A lone phenylalanine, flanked by glutamates, marks the mostly helical site that this nanobody is modelled to cover on small ribosomal subunit protein uS15 from Dehalococcoides mccartyi. Every structure and binding effect described here is a computational prediction, not a measurement.

Target: MDKQEKSLIINEFKKSENDTGSTEVQVALLTARIHQLTTHMIANKHDFHTKRSLLTLVGRRRRLLSYMRNNNGAGYQELIANLGLRK

Starting nanobody: EVQLVESGGGLVQPGGSLRLSCAASGFVFYIFDMSWVRQAPGKGLEWIGRIDTGGNTYYNPSLKSLVTISRDNSKNTLYLQMNSLRAEDTATYYCARGAYRSGALAYWGQGTTVTVSS

This is the structural model for those sequences.
């Protein structure tokens, strides 16, 4: 994920002008990284380093989303709707 | 800045088919849920459907048999395929995206007009 994409994501999901590390920003950045690794895995199915990284990132995102759901349920619902993660 | 530009509208005969495109820029397209909405002349907005980041689609039940939404993340493009078009499908078609903390579809294109007429 390049610097411009990271900046666009941070600016979209930051809670304040100085926010670069909130739960929302971290989930959004993980979602972009997960998508990039998934695309790579489709093209390179034997890259076990990438597969391990993908599973780690998915687990990290799940834990952050669980934290957010327990502590800010309305924010959680809005975030998953905007990132296309709702079921 | 977020930009959504619809294209592919025009005049089509009843029973015909048409594919609309929405070119997206100014945001990371592949992490967002995307929607299509239409507005017939003199009518309110009618939600058509949405597509999530995994490619799952969700449709207005009244339109489900007539439309197919797809996306191409490598081209930053959202598509709406319409089949078996009828005069009542004459409308301006918009693509739209939500915004975090807005609670609703906040970014809209200018729309593309589809006219179904013999």
């Amino acid at each position: 994920m390049d610097k411009q994409e990271k900046s666009l994501i941070i600016n979209e999901f930051k809670k304040s002008e100085n926010d670069t590390g909130s739960t929302e920003v971290q989930v959004a950045l993980l979602t972009a990284r997960i998508h990039q690794l998934t695309t790579h895995m489709i093209a390179n199915k034997h890259d076990f380093h990438t597969k391990r990284s993908l599973l780690t990132l998915v687990g990290r995102r799940r834990r952050l989303l669980s934290y957010m759901r327990n502590n800010n349920g309305a924010g959680y619902q809005e975030l998953i709707a905007n990132l296309g993660l709702r079921k | 800045e977020v930009q959504l530009v619809e294209s592919g509208g025009g005049l089509v005969q009843p029973g015909g088919s048409l594919r609309l495109s929405c070119a997206a820029s100014g945001f990371v397209f592949y992490i967002f849920d995307m929607s299509w909405v239409r507005q017939a002349p003199g009518k309110g907005l009618e939600w058509i459907g949405r597509i999530d980041t995994g490619g799952n689609t969700y449709y207005n039940p009244s339109l489900k048999s007539l439309v197919t939404i797809s996306r191409d993340n490598s081209k930053n493009t959202l598509y709406l395929q319409m089949n078996s078009l009828r005069a009542e499908d004459t409308a301006t078609y918009y693509c739209a995206r939500g915004a975090y903390r807005s609670g609703a579809l906040a970014y809209w294109g200018q729309g593309t007009t589809v006219t179904v007429s013999s």

Numbering is sequential along each chain, not an antibody scheme, and residues are the nanobody's unless marked as the target's. At the start, that phenylalanine, target F13, touches F32 of CDR1 and Y100 of CDR3. Each trial alters the parent sequence, meaning the best design so far.

## Trial 1: R101L

In CDR3, R101 hydrogen-bonds to the backbone of target K14, while its own backbone bonds to target E78. Is R101L predicted to improve on the parent sequence?

Result: No, they are roughly equal, and the parent stays. Leucine keeps only the bond to target E78, so the other seems dispensable.

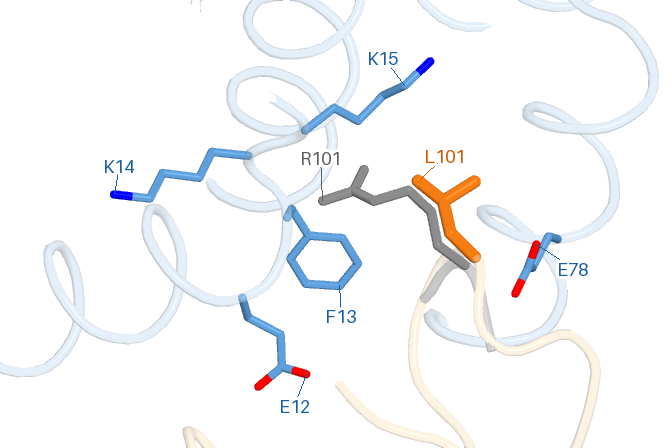
R101L, with the old side chain gray, the new one orange, and target residues, including K14 and E78, blue. These views use one predicted model apiece and draw its polar contacts as dashes; the text counts only contacts that most of the models share.

## Trial 2: R101G

R101G removes the same side chain, which reaches target K14, altogether. Is predicted binding tightened or loosened?

Result: Tightened, by the look of it, and R101G is carried forward. The backbone bond to target E78 persists. Elsewhere, T53 gains a hydrogen bond to the backbone of target L83, and Y100 loses its backbone bond to target N82. Glycine may allow a loop shape that larger residues resist.

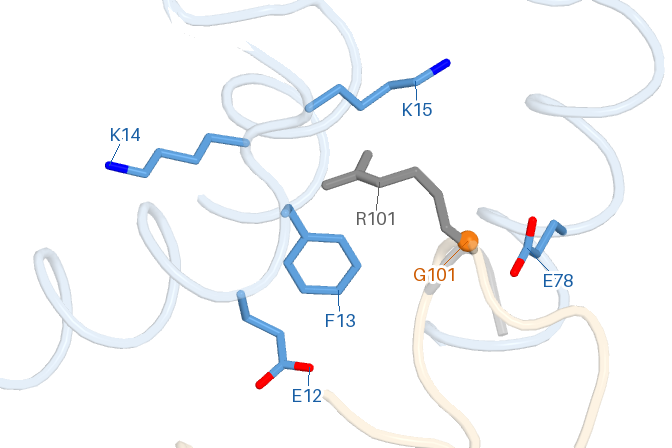
R101G beside target F13, K14 and E78.

## Trial 3: S102G

S102 also bonds to target E78 through its backbone. Is the S102G variant modelled as a weaker or stronger partner?

Result: Weaker, it appears, so the parent stays. The bond survives, and contacts do not explain the loss. A third consecutive glycine may leave the loop too mobile.

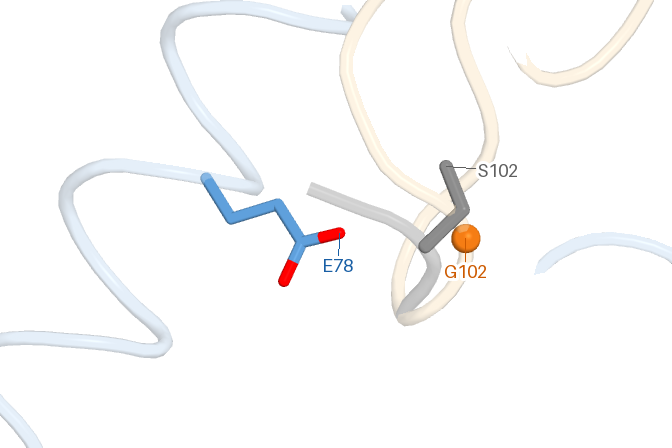
S102G beside target E78.

## Trial 4: Y100R

Y100 nestles among target F13, K15, E24, G75, E78 and L79, hydrogen-bonding to that E24. Is Y100R a predicted improvement?

Result: No, a step backward. Despite the nearby glutamates, arginine finds no lasting contact. D33 also loses touch with target G84, and R50 with target R86. This pocket probably suits an aromatic ring better than a flexible, charged chain.

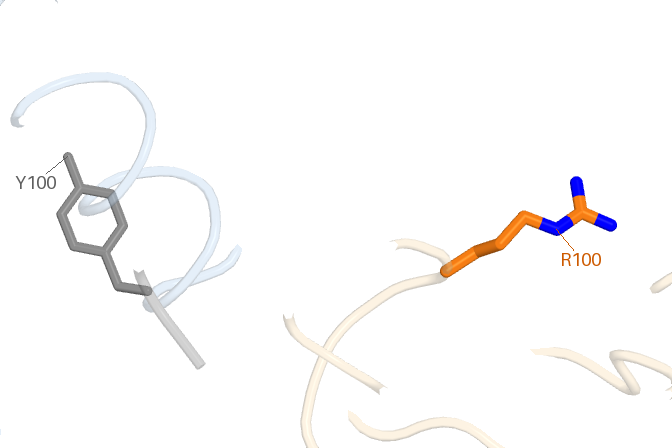
Y100R, with the old binder laid onto the new pose.

## Trial 5: D33A and S102T

In CDR1, D33 forms a salt bridge with target R86, touches target G84 and shares a backbone hydrogen bond with target N82. S102 bonds to target E78. With D33A and S102T, does computed binding tighten or loosen?

Result: It seems to tighten, and both substitutions join the parent sequence. Both backbone bonds remain, while the other D33 contacts disappear. R50 also stops pressing against target R86, and separating those positive charges may offset the lost salt bridge. Neither substitution can be credited alone.

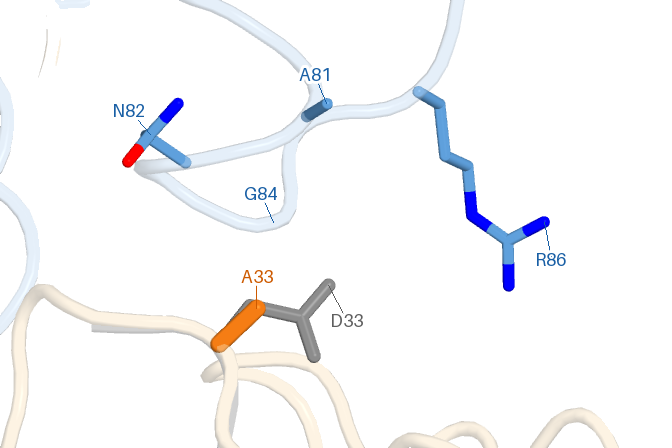
D33A beside target N82, G84 and R86.

## Trial 6: N56S

N56, in CDR2, only grazes target R86. Should we expect the N56S variant to be a weaker or stronger partner?

Result: Apparently neither, so the parent stays. Serine has no persistent contact, which suggests a peripheral position.

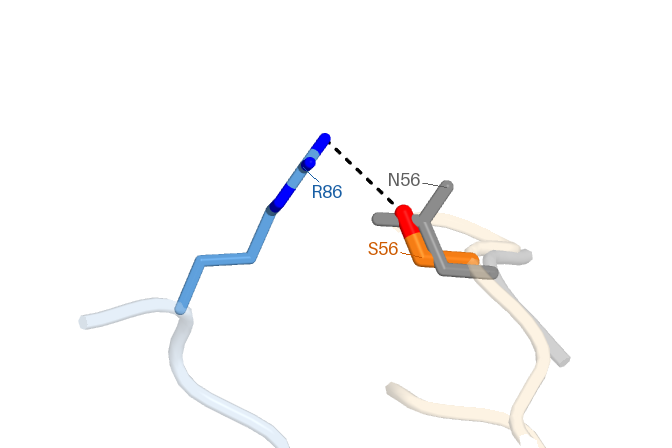
N56S near target R86.

## Trial 7: G101L

G101 holds target E78 by a backbone bond. Does G101L improve the prediction?

Result: No, it is a large step backward. The bond remains, so contacts offer no explanation. Leucine matches arginine in trial 1, and both fall short of glycine, which again points to backbone freedom.

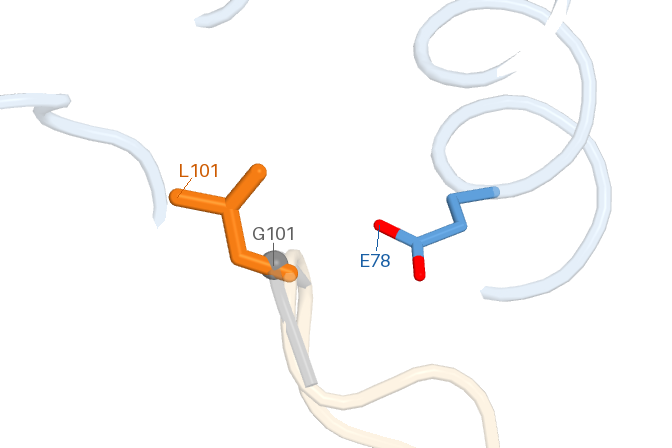
G101L beside target E78.

## Trial 8: Y30F and Y100H

Y30, in CDR1, hydrogen-bonds to target E5 and Q36 and rests on target A32 and H35. Y100 fills its pocket and bonds to target E24. Do Y30F and Y100H tighten or loosen modelled binding?

Result: They loosen it greatly and are dropped. F30 lies against target A32, H35 and Q36 but, lacking a hydroxyl, loses both hydrogen bonds. The smaller H100 reaches only target F13. Either loss, or both, could be responsible.

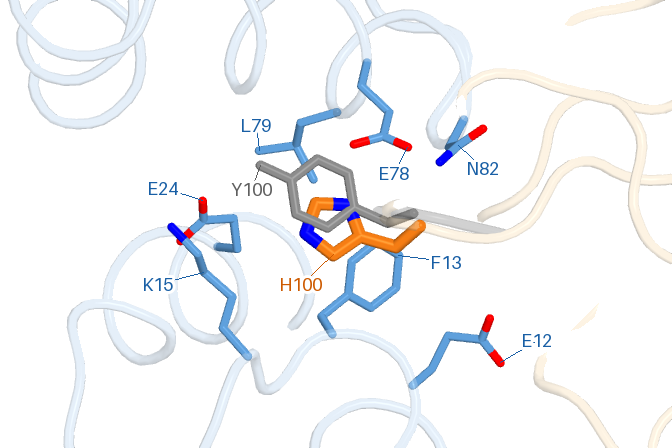
Y100H with target F13, E24, E78 and L79.

## Trial 9: Y100F

Y100F removes just the hydroxyl from the tyrosine that bonds to target E24. Is this variant a weaker or stronger predicted partner?

Result: Weaker, it appears, and tyrosine stays. The ring still meets target F13, E24, E78 and L79, and the backbone gains a bond to target N82. The bond to target E24 and the contact with target G75 are gone, suggesting that the hydroxyl matters in its own right.

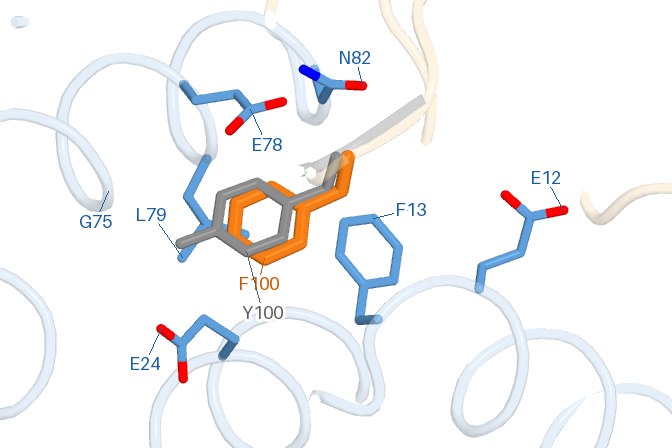
Y100F with target F13, E24, G75 and L79.

## Trial 10: F32G and T53L

F32 leans on target E12 and F13, and T53, in CDR2, bonds to the backbone of target L83. Are F32G and T53L together expected to improve on the parent sequence?

Result: No, they fall far behind it. G32 merely brushes target N82 and L83, and L53 makes only glancing contacts around target H35 and L83. Losing the aromatic packing, the hydrogen bond or both is the likely cause.

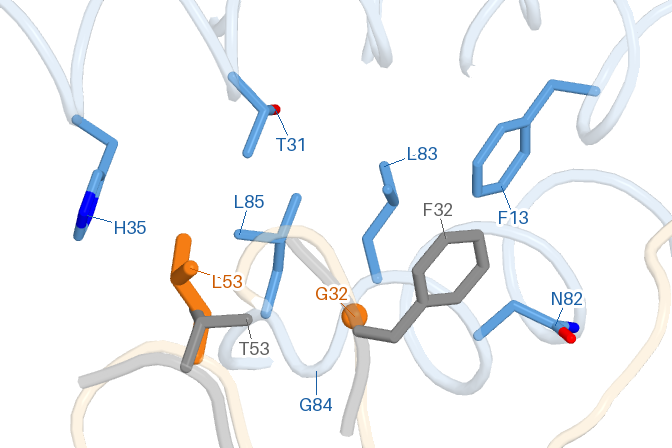
T53L and F32G with target F13, H35, N82 and L83.

## Trial 11: A106G

A106, late in CDR3, has no stable contact with the target. With A106G, is predicted binding tightened or loosened?

Result: Tightened, by the look of it, and A106G enters the parent sequence. Glycine has no stable contact either, but a backbone bond to target N82 passes from A99 to Y100. The effect is probably indirect, through how the loop settles.

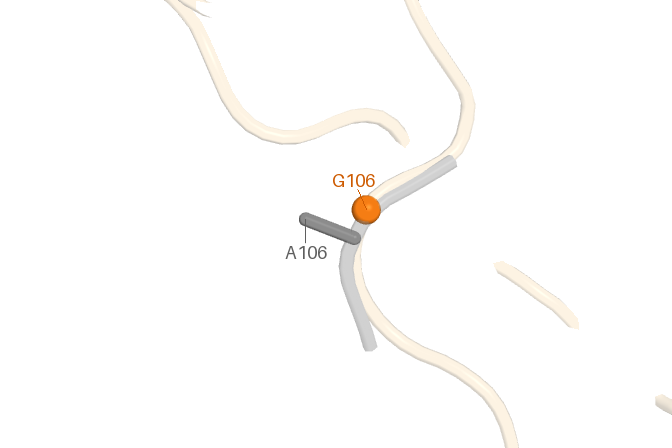
A106G, with no target residue close enough to draw.

## Trial 12: R50V and D52E

In CDR2, R50 now only skims target A81 and G84, while D52 rests on target G84. Do R50V and D52E make a weaker or stronger modelled partner?

Result: Apparently neither, so the parent stays. V50 has no steady contact. E52 still meets target G84 and adds a salt bridge to target R86, and framework N73 gains a hydrogen bond to target H35. These polar gains may scarcely repay the cost of displacing water, or the substitutions may cancel.

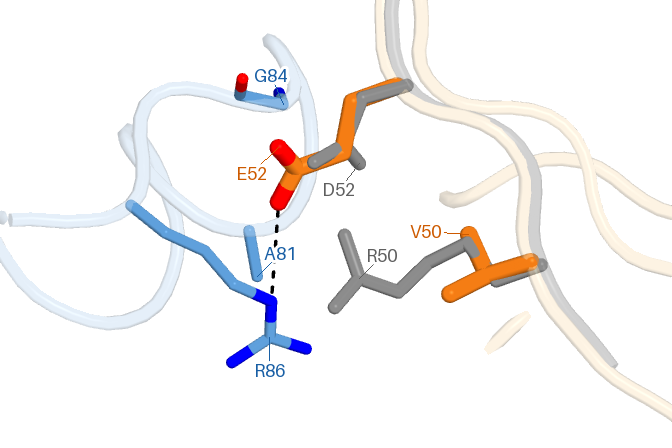
D52E and R50V with target A81, G84 and R86.

## Trial 13: G101Y

G101Y places an aromatic ring where glycine offers only a backbone bond to target E78. Is it predicted to be an improvement?

Result: No, a large step backward. Tyrosine lies against target F13, K14 and K15 and bonds to the backbone of that F13, while A99 regains its bond to target N82. However, positions 101 to 103 all lose their bonds to target E78. Accommodating the ring seems to pull the loop off this anchor.

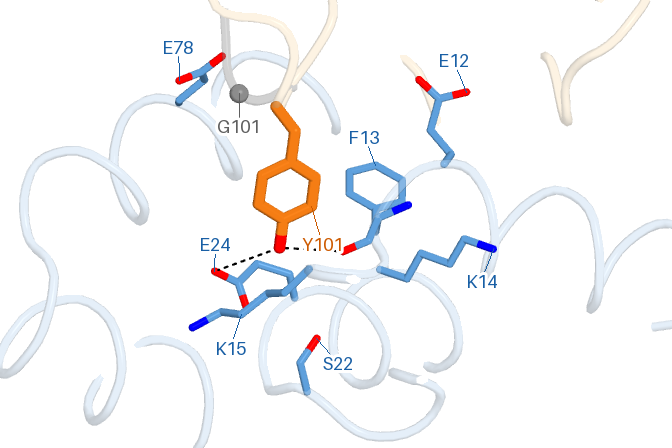
G101Y with target F13, K14, K15 and E78.

## Trial 14: Y100G and G101Y

In its pocket, Y100 now hydrogen-bonds to target E24, G75 and N82, and G101 bonds to target E78. Y100G with G101Y moves the tyrosine one place along. Does computed binding tighten or loosen?

Result: It loosens sharply, and the parent stays. Neither new residue holds a contact, and T102 and G103 release target E78. New contacts from F32 to target N82 and from A99 to target A81 do not compensate. The ring apparently needs its original place.

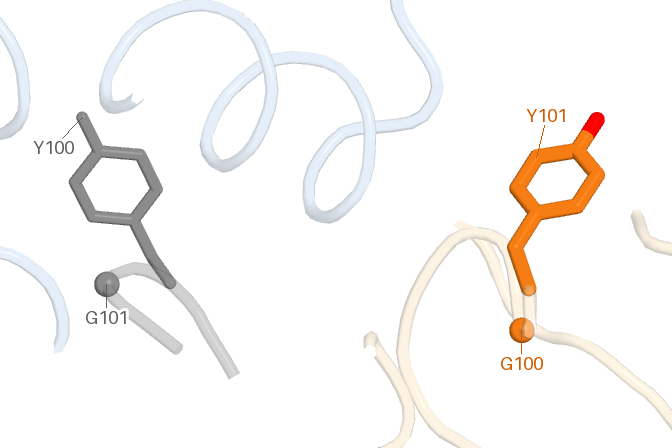
Y100G and G101Y, with the old binder laid onto the new pose.

## Trial 15: A33W and G103L

A33 and G103 make backbone bonds to target N82 and E78, respectively. With A33W and G103L, is the nanobody predicted to be a weaker or stronger partner?

Result: Much weaker, it appears, so neither is kept. W33 retains its bond, covers target L83 and G84, and bonds to the latter's backbone. Yet L103 loses target E78, D52 loses target G84, and Y100 loses both its contact with target F13 and its bond to target E24. Bulk at either position may displace the loops.

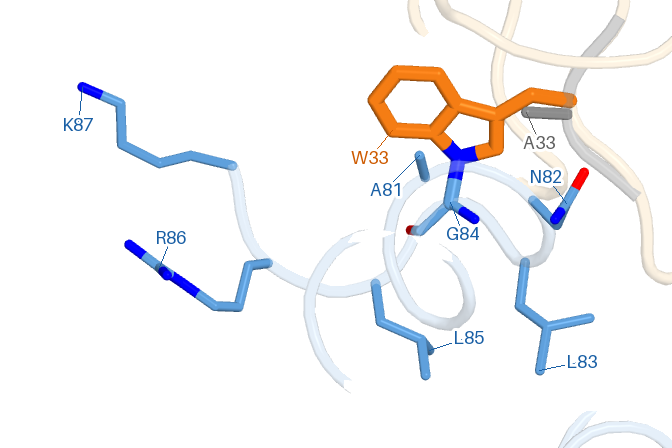
A33W with target N82, L83 and G84.

## Trial 16: G103N

G103N adds a modest polar side chain where the backbone bonds to target E78. Does it improve the prediction?

Result: No, it is roughly equal, and the parent stays. Asparagine preserves the bond, so glycine seems not to be essential here.

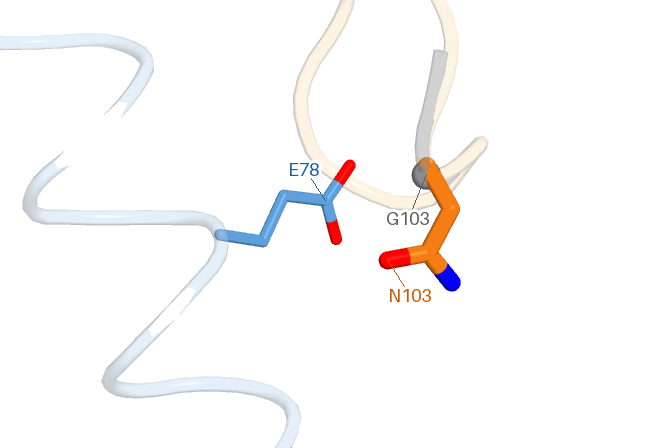
G103N beside target E78.

## What the target wants

The best design carries D33A, R101G, S102T and A106G. It is predicted to bind far better than the starting nanobody, and its interface is modelled with confidence.

Final nanobody: EVQLVESGGGLVQPGGSLRLSCAASGFVFYIFAMSWVRQAPGKGLEWIGRIDTGGNTYYNPSLKSLVTISRDNSKNTLYLQMNSLRAEDTATYYCARGAYGTGALGYWGQGTTVTVSS

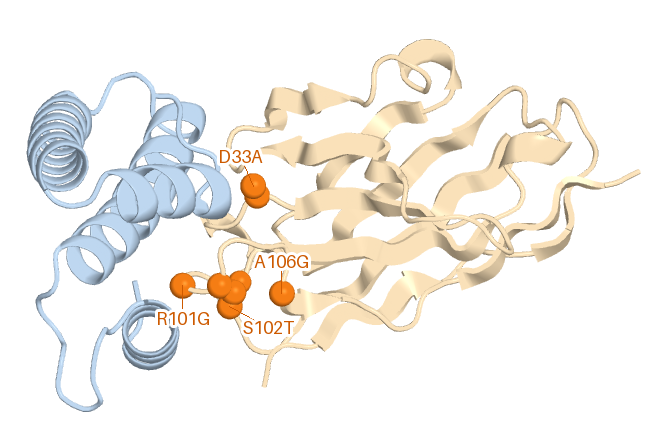
The final complex, with the target pale blue, the binder pale orange, and side chains that differ from the start as orange spheres.

The predictions favor tyrosine at position 100, with its ring against target F13 and L79 and its hydroxyl toward target E24. They also favor a loop whose backbone at 101 to 103 grips target E78, with glycine at 101 and, away from the interface, at 106. Position 103 accepts glycine or asparagine, and A33 and T102 are favored as a pair.

CDR1 supplies much of the remaining modelled interface. Aromatic Y30 and F32 look worth keeping, though each is changed only alongside another residue. Hydrophobic V28 and I31 against target I9, and the R97 salt bridge to target E12, persist but are untested. A salt bridge to target R86 appears optional.

The predictions argue against replacing Y100, putting glycine at 102, placing a large side chain at 101, or adding bulk at 33 and 103 together. Extra contacts do not appear to help when they cost CDR3 its hold on target E24 or E78.